# A minibinder along a metallopeptidase strand

The starting design is an 85-residue minibinder modelled against a bacterial protein of the metallopeptidase family. The target sequence may represent a single domain of that protein.

Target: MVVLSRSEFELFVEQALADLPTEILQHMDNVVITISEWPSARELKRARVVHPRQLFGLYEGIPLTKRRANYNLVTPDRIILYRGPLQAAHRTLPALREQIRRTVVHEIAHHFGISEARIRELGY

Starting design: QELEFLMKGGIMVASGTPEQAVLAYKLVQALRRAARKISPEAARELENILKGPGPITLEDLRRFASKNPELMKIYEEFVKEIKAQ

This is the structural model for those sequences.
């Protein structure tokens, strides 16, 4: 089992995402990656996932009613990655890296309407 | 709880709460906009900091912002809100 500290995991995530395909990266201009330890019950319900160990990530848009207008700036959407499930399910750093990349690619594809066939062509 | 973040290809990976992460994103964008208005050199300096290999802290942004009163005002306003979270 791979065990990274929170800070090590954050750096590992950034490094894993650094060379994602341009077709995916172009959709991330207004997206922030955040890290949670485990999904909440509300997040599991939204994702339609029963077992918390099976939810690796979730795309979350910011509701307009909760946005702040500082300096007339756009509020970003979030992709939440779940450190607990991700580390619990993977035995090697290469496997963890590939799951992080696949999780982000699939969340972006689902949200922005990129087909599953196209995702497979990109190697995901 | 020290807020850290990483920037790669426009992707921010942030520690802290989701609210703090959103504020960190907005701080970076506000500094970018202001730095571009100040000079090309200020804009390039900020982008070099953001492209760096390690985590970016609020202290890194403070050192950058301290070089110009307008940048420092922006920094202080956002950090006040980040700390209120």
């Amino acid at each position: 089992m791979v065990v990274l500290s929170r800070s090590e995991f954050e750096l590992f995530v950034e490094q894993a995402l650094a060379d994602l395909p341009t077709e995916i990266l172009q959709h991330m201009d207004n997206v922030v990656i955040t890290i949670s330890e485990w999904p909440s019950a509300r997040e599991l319900k939204r994702a339609r996932v029963v077992h918390p160990r099976q939810l690796f990530g979730l795309y979350e848009g910011i509701p307009l009613t909760k946005r702040r207008a500082n300096y007339n700036l756009v509020t970003p959407d979030r992709i939440i990655l779940y450190r607990g499930p991700l580390q619990a399910a993977h035995r090697t750093l290469p496997a963890l890296r590939e799951q992080i990349r696949r999780t982000v690619v699939h969340e972006i594809a689902h949200h922005f309407g990129i087909s599953e066939a196209r995702i497979r062509e990109l190697g995901y | 709880q020290e807020l850290e973040f990483l920037m790669k290809g426009g992707i921010m990976v942030a520690s802290g709460t989701p609210e703090q992460a959103v504020l960190a994103y907005k701080l970076v964008q506000a500094l970018r906009r202001a730095a571009r208005k100040i000079s090309p050199e200020a804009a390039r300096e900020l982008e070099n900091i953001l492209k760096g290999p390690g985590p970016i802290t609020l202290e890194d942004l403070r050192r950058f912002a301290s070089k110009n009163p307008e940048l420092m005002k922006i920094y202080e306003e956002f950090v006040k809100e980040i700390k209120a979270q």

The binder's second strand pairs with a target strand, Met12 and Ala14 making backbone hydrogen bonds to target Ile33. Binder Ile11 and Val13 rest on neighbouring, mostly hydrophobic surface, while the first strand lies against the target helix carrying Glu10 and Glu14. The binder's first helix presents Pro18, Val22, Tyr25 and Lys26 to a patch that includes target Asn30, Thr75, Pro76 and Arg78.

Every structure and every effect on binding described here is computed, not measured. Each round alters the best design so far, called the reference.

## The first helix and the paired strand

Round 1 makes the change V22T. Binder Val22 sits in the first helix, against target Pro76 and Arg78. The predicted effect on binding is essentially none, and the reference stays. Thr22 keeps the Pro76 contact and hydrogen bonds to Arg78, while binder Ala21 settles against target Thr34. Threonine has nearly the shape of valine, and its hydrogen bond may only repay the cost of taking a hydroxyl out of water.

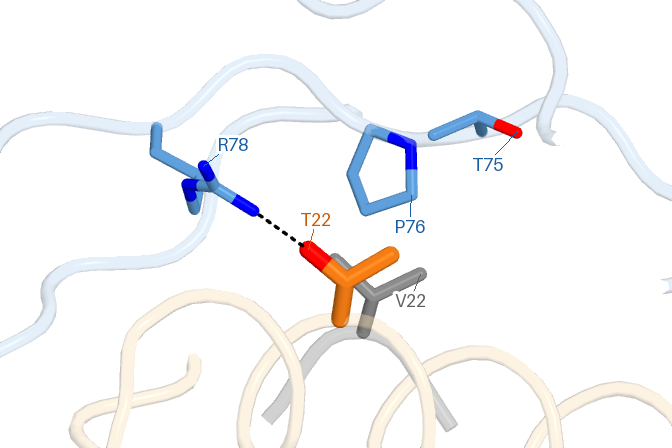
V22T beside target Thr75, Pro76 and Arg78, with the old side chain in gray, the new one in orange and target residues in blue. Dashes in these pictures mark polar contacts in a single prediction; some don't hold up in repeat predictions, and the text doesn't count them.

Round 2 combines M12Q and F78Y. Binder Met12 covers target Val32 and pairs with the Ile33 backbone; Phe78, in the binder's fourth helix, grazes target Leu73. Predicted affinity falls steeply, and both changes are dropped. The variant has no reliable pose to inspect. A polar amide may be poor cover for Val32, but its effect cannot be separated from that of the tyrosine.

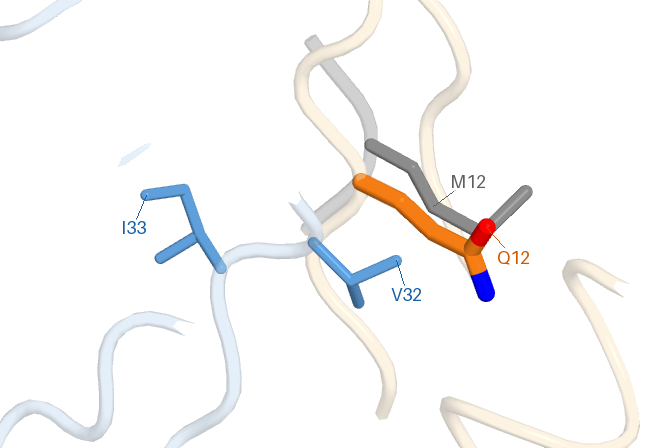
M12Q beside target Val32 and Ile33.

Round 3 tries M7R and R33M. Binder Met7, on the first strand, brushes target Glu14, and binder Arg33, in the first helix, just reaches target Tyr71, Asn72 and Leu73. With these changes the binder is predicted to hold less tightly, so neither is kept. Arg7 still only brushes Glu14, Met33 skims Leu73, and binder Val22 gains contact with target Ile62. These small shifts do not explain the loss.

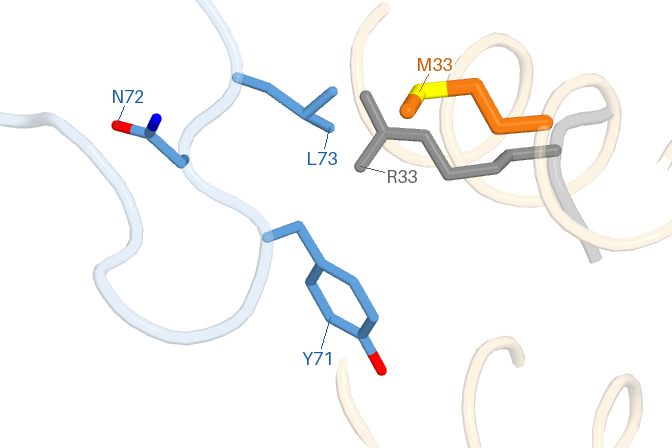
R33M near target Tyr71, Asn72 and Leu73.

Round 4 introduces A14E and V22E. Binder Ala14 pairs with the backbone of target Ile33, and Val22 lies against target Pro76 and Arg78. The mutant is expected to bind far less avidly than the reference and is set aside. No dependable pose emerges. Although Arg78 offers a positive charge nearby, carboxylates may be too costly to bury where small nonpolar groups sat. Either change could be responsible.

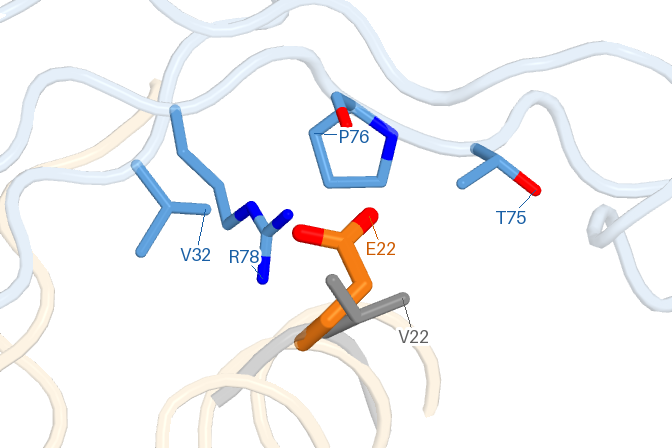
V22E, with the variant laid onto the earlier design's pose, near target Val32, Thr75, Pro76 and Arg78.

Round 5 makes A21V and Y25V in the first helix. Binder Ala21 lightly meets target Val32 and Thr34. Binder Tyr25 hydrogen bonds to target Asn30 and the Asp29 backbone, and lies against Val32 and Pro76. The computed effect on binding is a large decrease, and the reference stands. The variant cannot be placed with confidence. Valine has neither the reach nor the hydroxyl of tyrosine, and its branching may also crowd position 21.

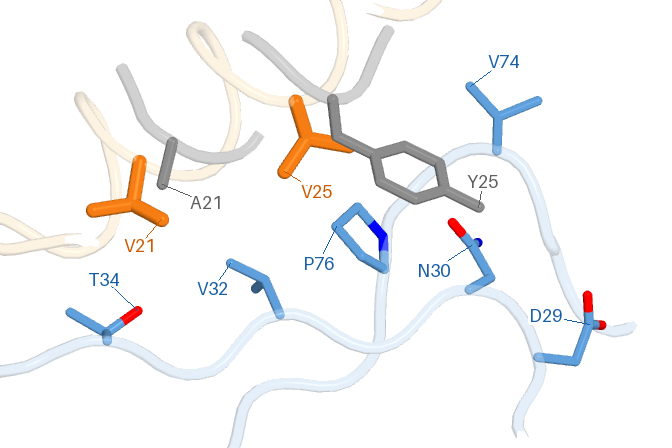
Y25V and A21V among target Asp29, Asn30, Val32, Thr34 and Pro76.

## The binder's strands and their surroundings

Round 6 brings M12L and A14L to the second strand. Both original residues pair with the backbone of target Ile33, and Met12 also covers target Val32. Predicted affinity goes down, and the pair is discarded. Yet the old contacts survive, and Leu14 adds a backbone hydrogen bond to target Ile35. Binder Val13 also gains target Glu10 and Ile35, and binder Ser15 meets target Arg6. The contacts do not account for the decline: a more extensive interface need not be a better one.

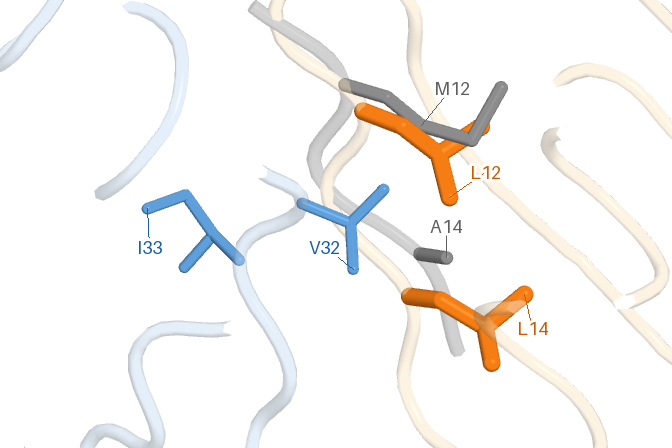
A14L and M12L beside target Val32 and Ile33.

Round 7 tests M7I alone, at a binder residue that only skims target Glu14. After this change the binder is predicted to hold about as tightly as the reference, which stays. Ile7 has no persistent target contact, and binder Lys8 loses its contact with target Ala18. Position 7 probably contributes little directly.

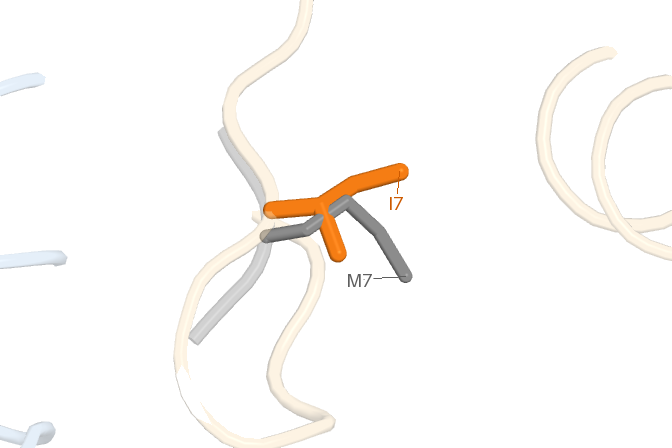
M7I, with no target residue close enough to be drawn.

Round 8 pairs E4N with V13G. Binder Glu4 sits near the like charge of target Glu10, while binder Val13 nestles against the target's Val13, Glu14 and Ile33. The mutant is expected to bind much less avidly and is not kept. It has no trustworthy pose. Glycine removes hydrophobic packing and tends to loosen a strand, which plausibly outweighs any relief of charge repulsion, though neither change is tested alone.

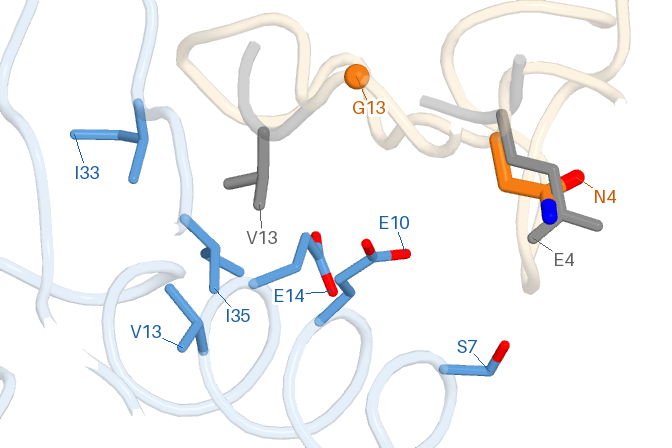
V13G and E4N, with the variant laid onto the earlier design's pose, near target Glu10, Val13, Glu14 and Ile33.

Round 9 makes L6R and P53F. Binder Leu6, on the first strand, leans on target Leu11 and Glu14; Pro53, in a binder loop, grazes the same leucine. The predicted difference in binding is negligible, leaving the reference in place. Arg6 keeps both contacts, and Phe53 makes no lasting one. The aliphatic stem of arginine may stand in for leucine here.

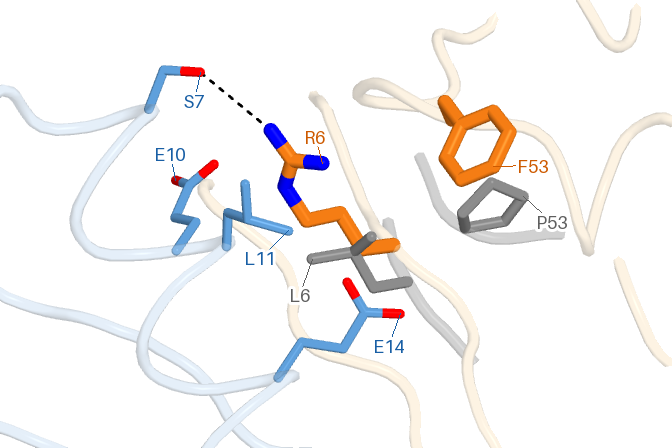
L6R and P53F near target Ser7, Glu10, Leu11 and Glu14.

Round 10 introduces S15W and P18Y. Binder Ser15, on the second strand, just reaches target Arg6 and Glu10, and Pro18, in the first helix, rests on target Arg78. Predicted affinity stays about the same, and neither change is adopted. Trp15 spreads over target Arg6, Phe9, Glu10, Ile35, Ser36, Glu37 and Arg83, and hydrogen bonds to the Arg6 backbone. Tyr18 keeps the Arg78 contact and bonds to the backbone of target Pro76. Binder Ala14 gains pairing with target Ile35, while binder Ile11 leaves target Leu25. Much of the newly covered surface is charged, so displacing its water may cancel the benefit.

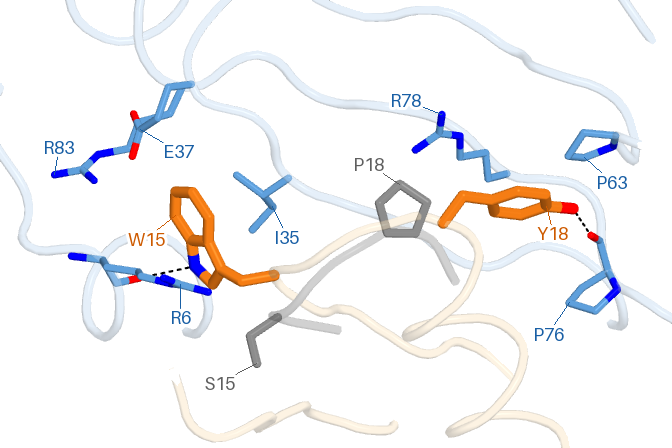
S15W and P18Y among target Arg6, Ile35, Glu37, Pro76, Arg78 and Arg83.

Round 11 tests I11Q. Binder Ile11, on the second strand, lies against target Leu25 and Met28. Following this change the binder is predicted to hold less tightly, so isoleucine stays. Gln11 keeps Met28 and hydrogen bonds to the backbone of target Val31, but loses Leu25. Elsewhere, binder Glu81 meets target Arg68 and binder Lys8 leaves target Ala18. This greasy patch appears to prefer a hydrocarbon side chain, even when a polar one finds a partner.

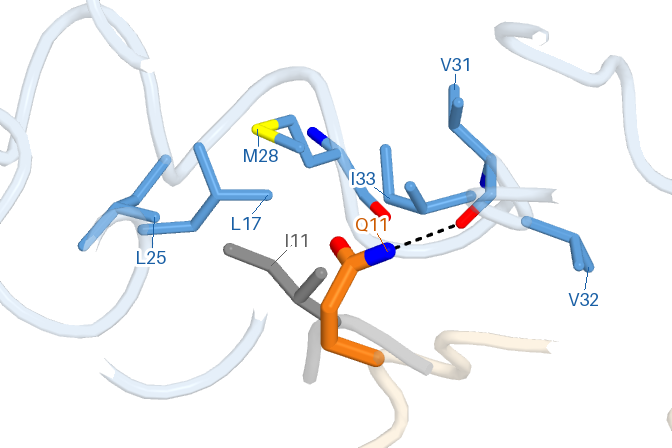
I11Q among target Leu17, Leu25, Met28, Val31 and Ile33.

Round 12 makes L6K, replacing the binder leucine that leans on target Leu11 and Glu14. The mutant is expected to bind more avidly and becomes the reference. Lys6 touches those residues only lightly, but the strand pairing lengthens: binder Gly10 forms backbone hydrogen bonds with target Asn30 and Val31, and binder Met12 with Val31. Binder Lys8, Ile11 and Val13 lose contact with target Ala18, Leu25 and Glu14, respectively. The gain may come from this reseating of the strands. Positive charge suits the acidic target helix, but is probably not the whole reason, since arginine, alongside P53F, brings no gain.

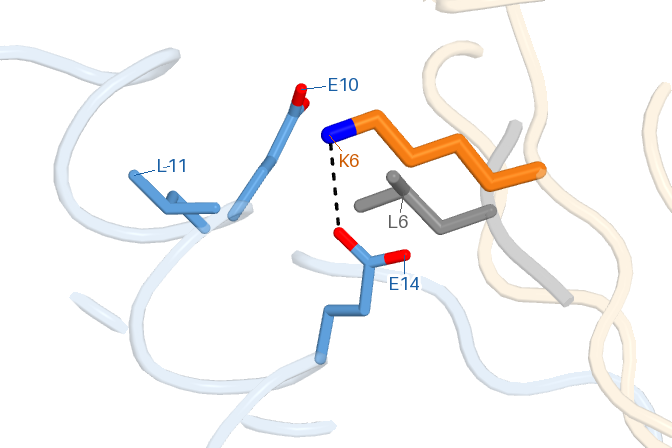
L6K beside target Glu10, Leu11 and Glu14.

## The helices and the surface around target Pro76

Round 13 tries F78M. In the current reference, binder Phe78 rests against target Tyr71. The computed effect on binding is a decrease, and phenylalanine is retained. Met78 merely grazes target Leu73, and binder Gly10 loses its backbone bond to target Asn30. Contact between the aromatic rings may help steady the binder's position.

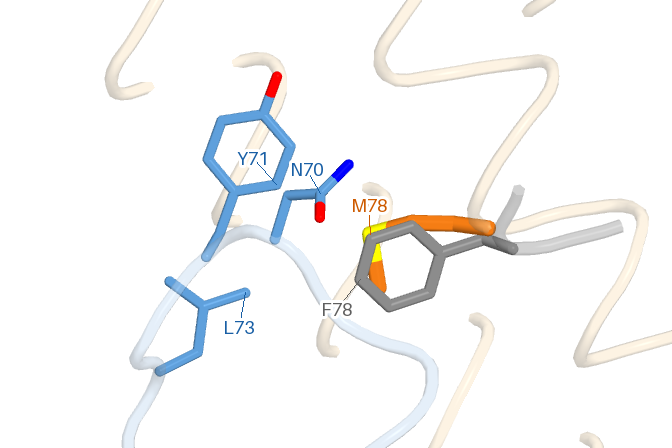
F78M near target Asn70, Tyr71 and Leu73.

Round 14 combines E19D and V22T in the first helix. Binder Glu19 forms a salt bridge with target Arg78, and Val22 contacts target Pro76 and Arg78. Predicted affinity goes up, and both changes enter the reference. Asp19 keeps the salt bridge, Thr22 rests on Pro76 alone, and binder Lys26 gains target Val74. Because V22T alone is neutral in round 1, the shorter acid is the likelier contributor, although the background now differs.

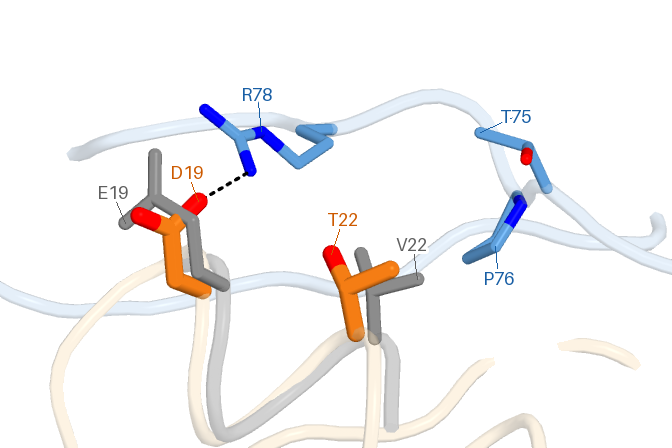
V22T and E19D beside target Thr75, Pro76 and Arg78.

Round 15 makes D19E, returning the binder residue that bridges to target Arg78 to glutamate while keeping Thr22. With this change the binder is predicted to hold far less tightly, so Asp19 stays. Glu19 now hardly reaches Arg78, and binder Lys26 loses target Val74. This isolates position 19: with Thr22 present, side-chain length matters at equal charge. Glutamate can form the bridge alongside Val22, so the preference may depend on how the two positions fit together.

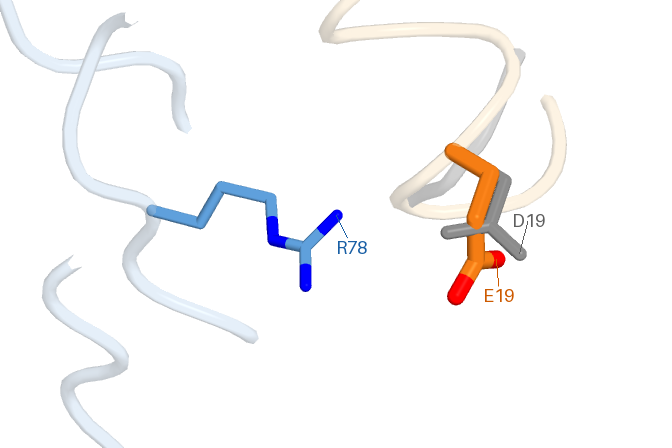
D19E beside target Arg78.

Round 16 introduces E4R and A21G. Binder Glu4 now has no persistent target contact, and Ala21 lightly meets target Val32 and Thr34. The mutant is expected to bind more avidly, and both changes carry forward. Arg4 likewise finds no steady partner, and Gly21 keeps the same light touch. Binder Tyr25 loses target Val32, and binder Lys26 loses target Val74. The contacts do not explain the gain. Longer-range attraction to the acidic target helix, or extra room at position 21, could contribute, but neither is isolated.

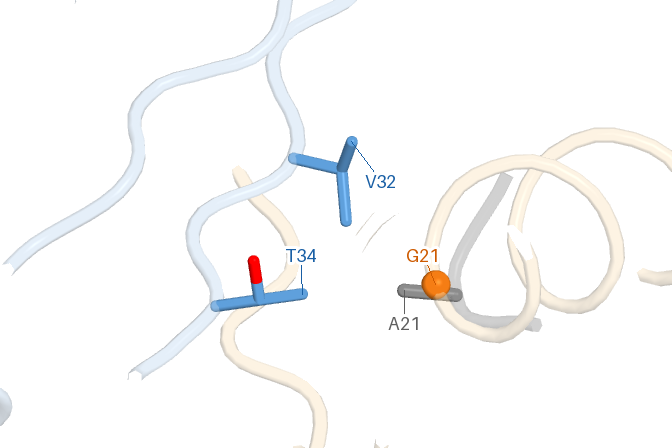
A21G near target Val32 and Thr34.

Round 17 tests T22Y, where binder Thr22 rests on target Pro76. The predicted effect on binding is a large decrease, and threonine stays. Tyr22 reaches target Ile62, Thr75 and Pro76. Binder Pro18 gains target Thr34, and binder Tyr25 regains target Val32 and the Asp29 backbone. However, binder Gly10 loses its backbone bonds to target Asn30 and Val31, and binder Ile11 leaves target Leu17. The bulky ring seems to shift the binder, adding helix contacts at the expense of strand pairing.

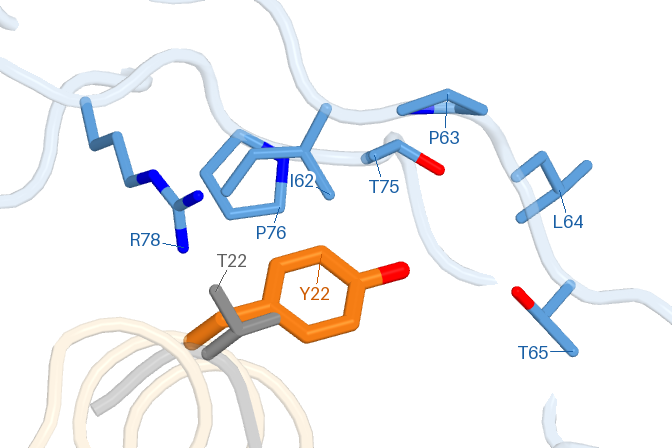
T22Y among target Ile62, Thr75, Pro76 and Arg78.

Round 18 pairs A14E with P18L. Binder Ala14 bonds to the backbone of target Ile33, and Pro18 now lies against target Ile80. Predicted affinity drops sharply, and the reference is unchanged. No reliable pose is found. Both variants containing A14E end this way, suggesting that an acid fits poorly at this point in the strand, though each carries a second change that could also do harm.

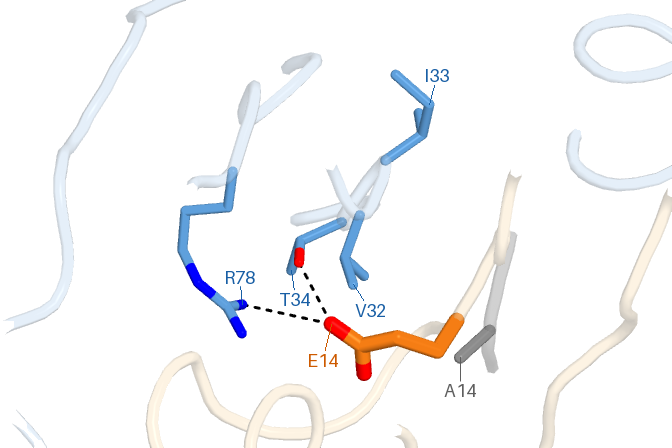
A14E near target Val32, Ile33, Thr34 and Arg78.

## The whole interface

The best design is the one from round 16, carrying E4R, L6K, E19D, A21G and V22T. Its predicted binding is far better than that of the starting design, and its interface is modelled with confidence.

Final design: QELRFKMKGGIMVASGTPDQGTLAYKLVQALRRAARKISPEAARELENILKGPGPITLEDLRRFASKNPELMKIYEEFVKEIKAQ

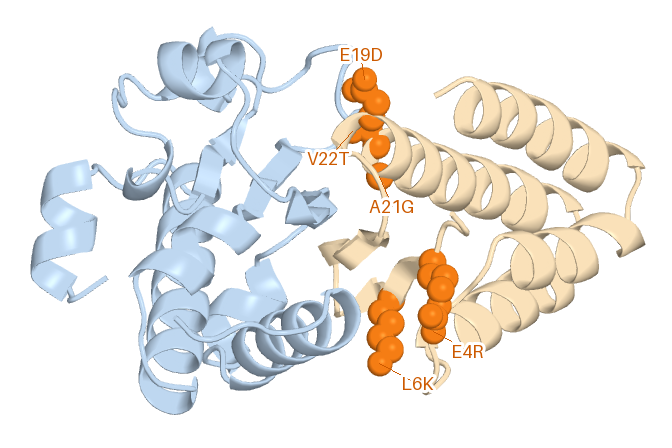
The final complex, with the target in pale blue, the binder in pale orange and side chains that differ from the start as orange spheres.

The predictions favor a binder that pairs its backbone with target Asn30, Val31 and Ile33, here through Gly10, Met12 and Ala14. Hydrophobic side chains accompany that pairing: binder Ile11 on target Leu17, Met28 and Ile33, binder Met12 on target Val32, and binder Val13 on target Ile33. Lysine is favored at binder position 6, where it forms a salt bridge with target Glu14 in the final model.

On the binder's first helix, the favored arrangement is a short acid at 19 for target Arg78, a compact residue at 22 for target Pro76, and tyrosine at 25 for target Asn30 and Pro76. Binder Pro18 and Lys26 flank these, on target Ile80 and on Thr75 and Pro76, respectively. Binder Arg4 and Gly21 are supported only as a pair, and phenylalanine is preferred to methionine at binder position 78.

Single changes argue against glutamine at binder position 11, a large ring at 22, and glutamate at 19 alongside Thr22. Paired changes warn, less directly, against glutamine at 12, glycine at 13, acids at 14 or 22, and losing Tyr25. Added contacts alone do not reliably improve predicted binding, and are best avoided when they cost strand pairing.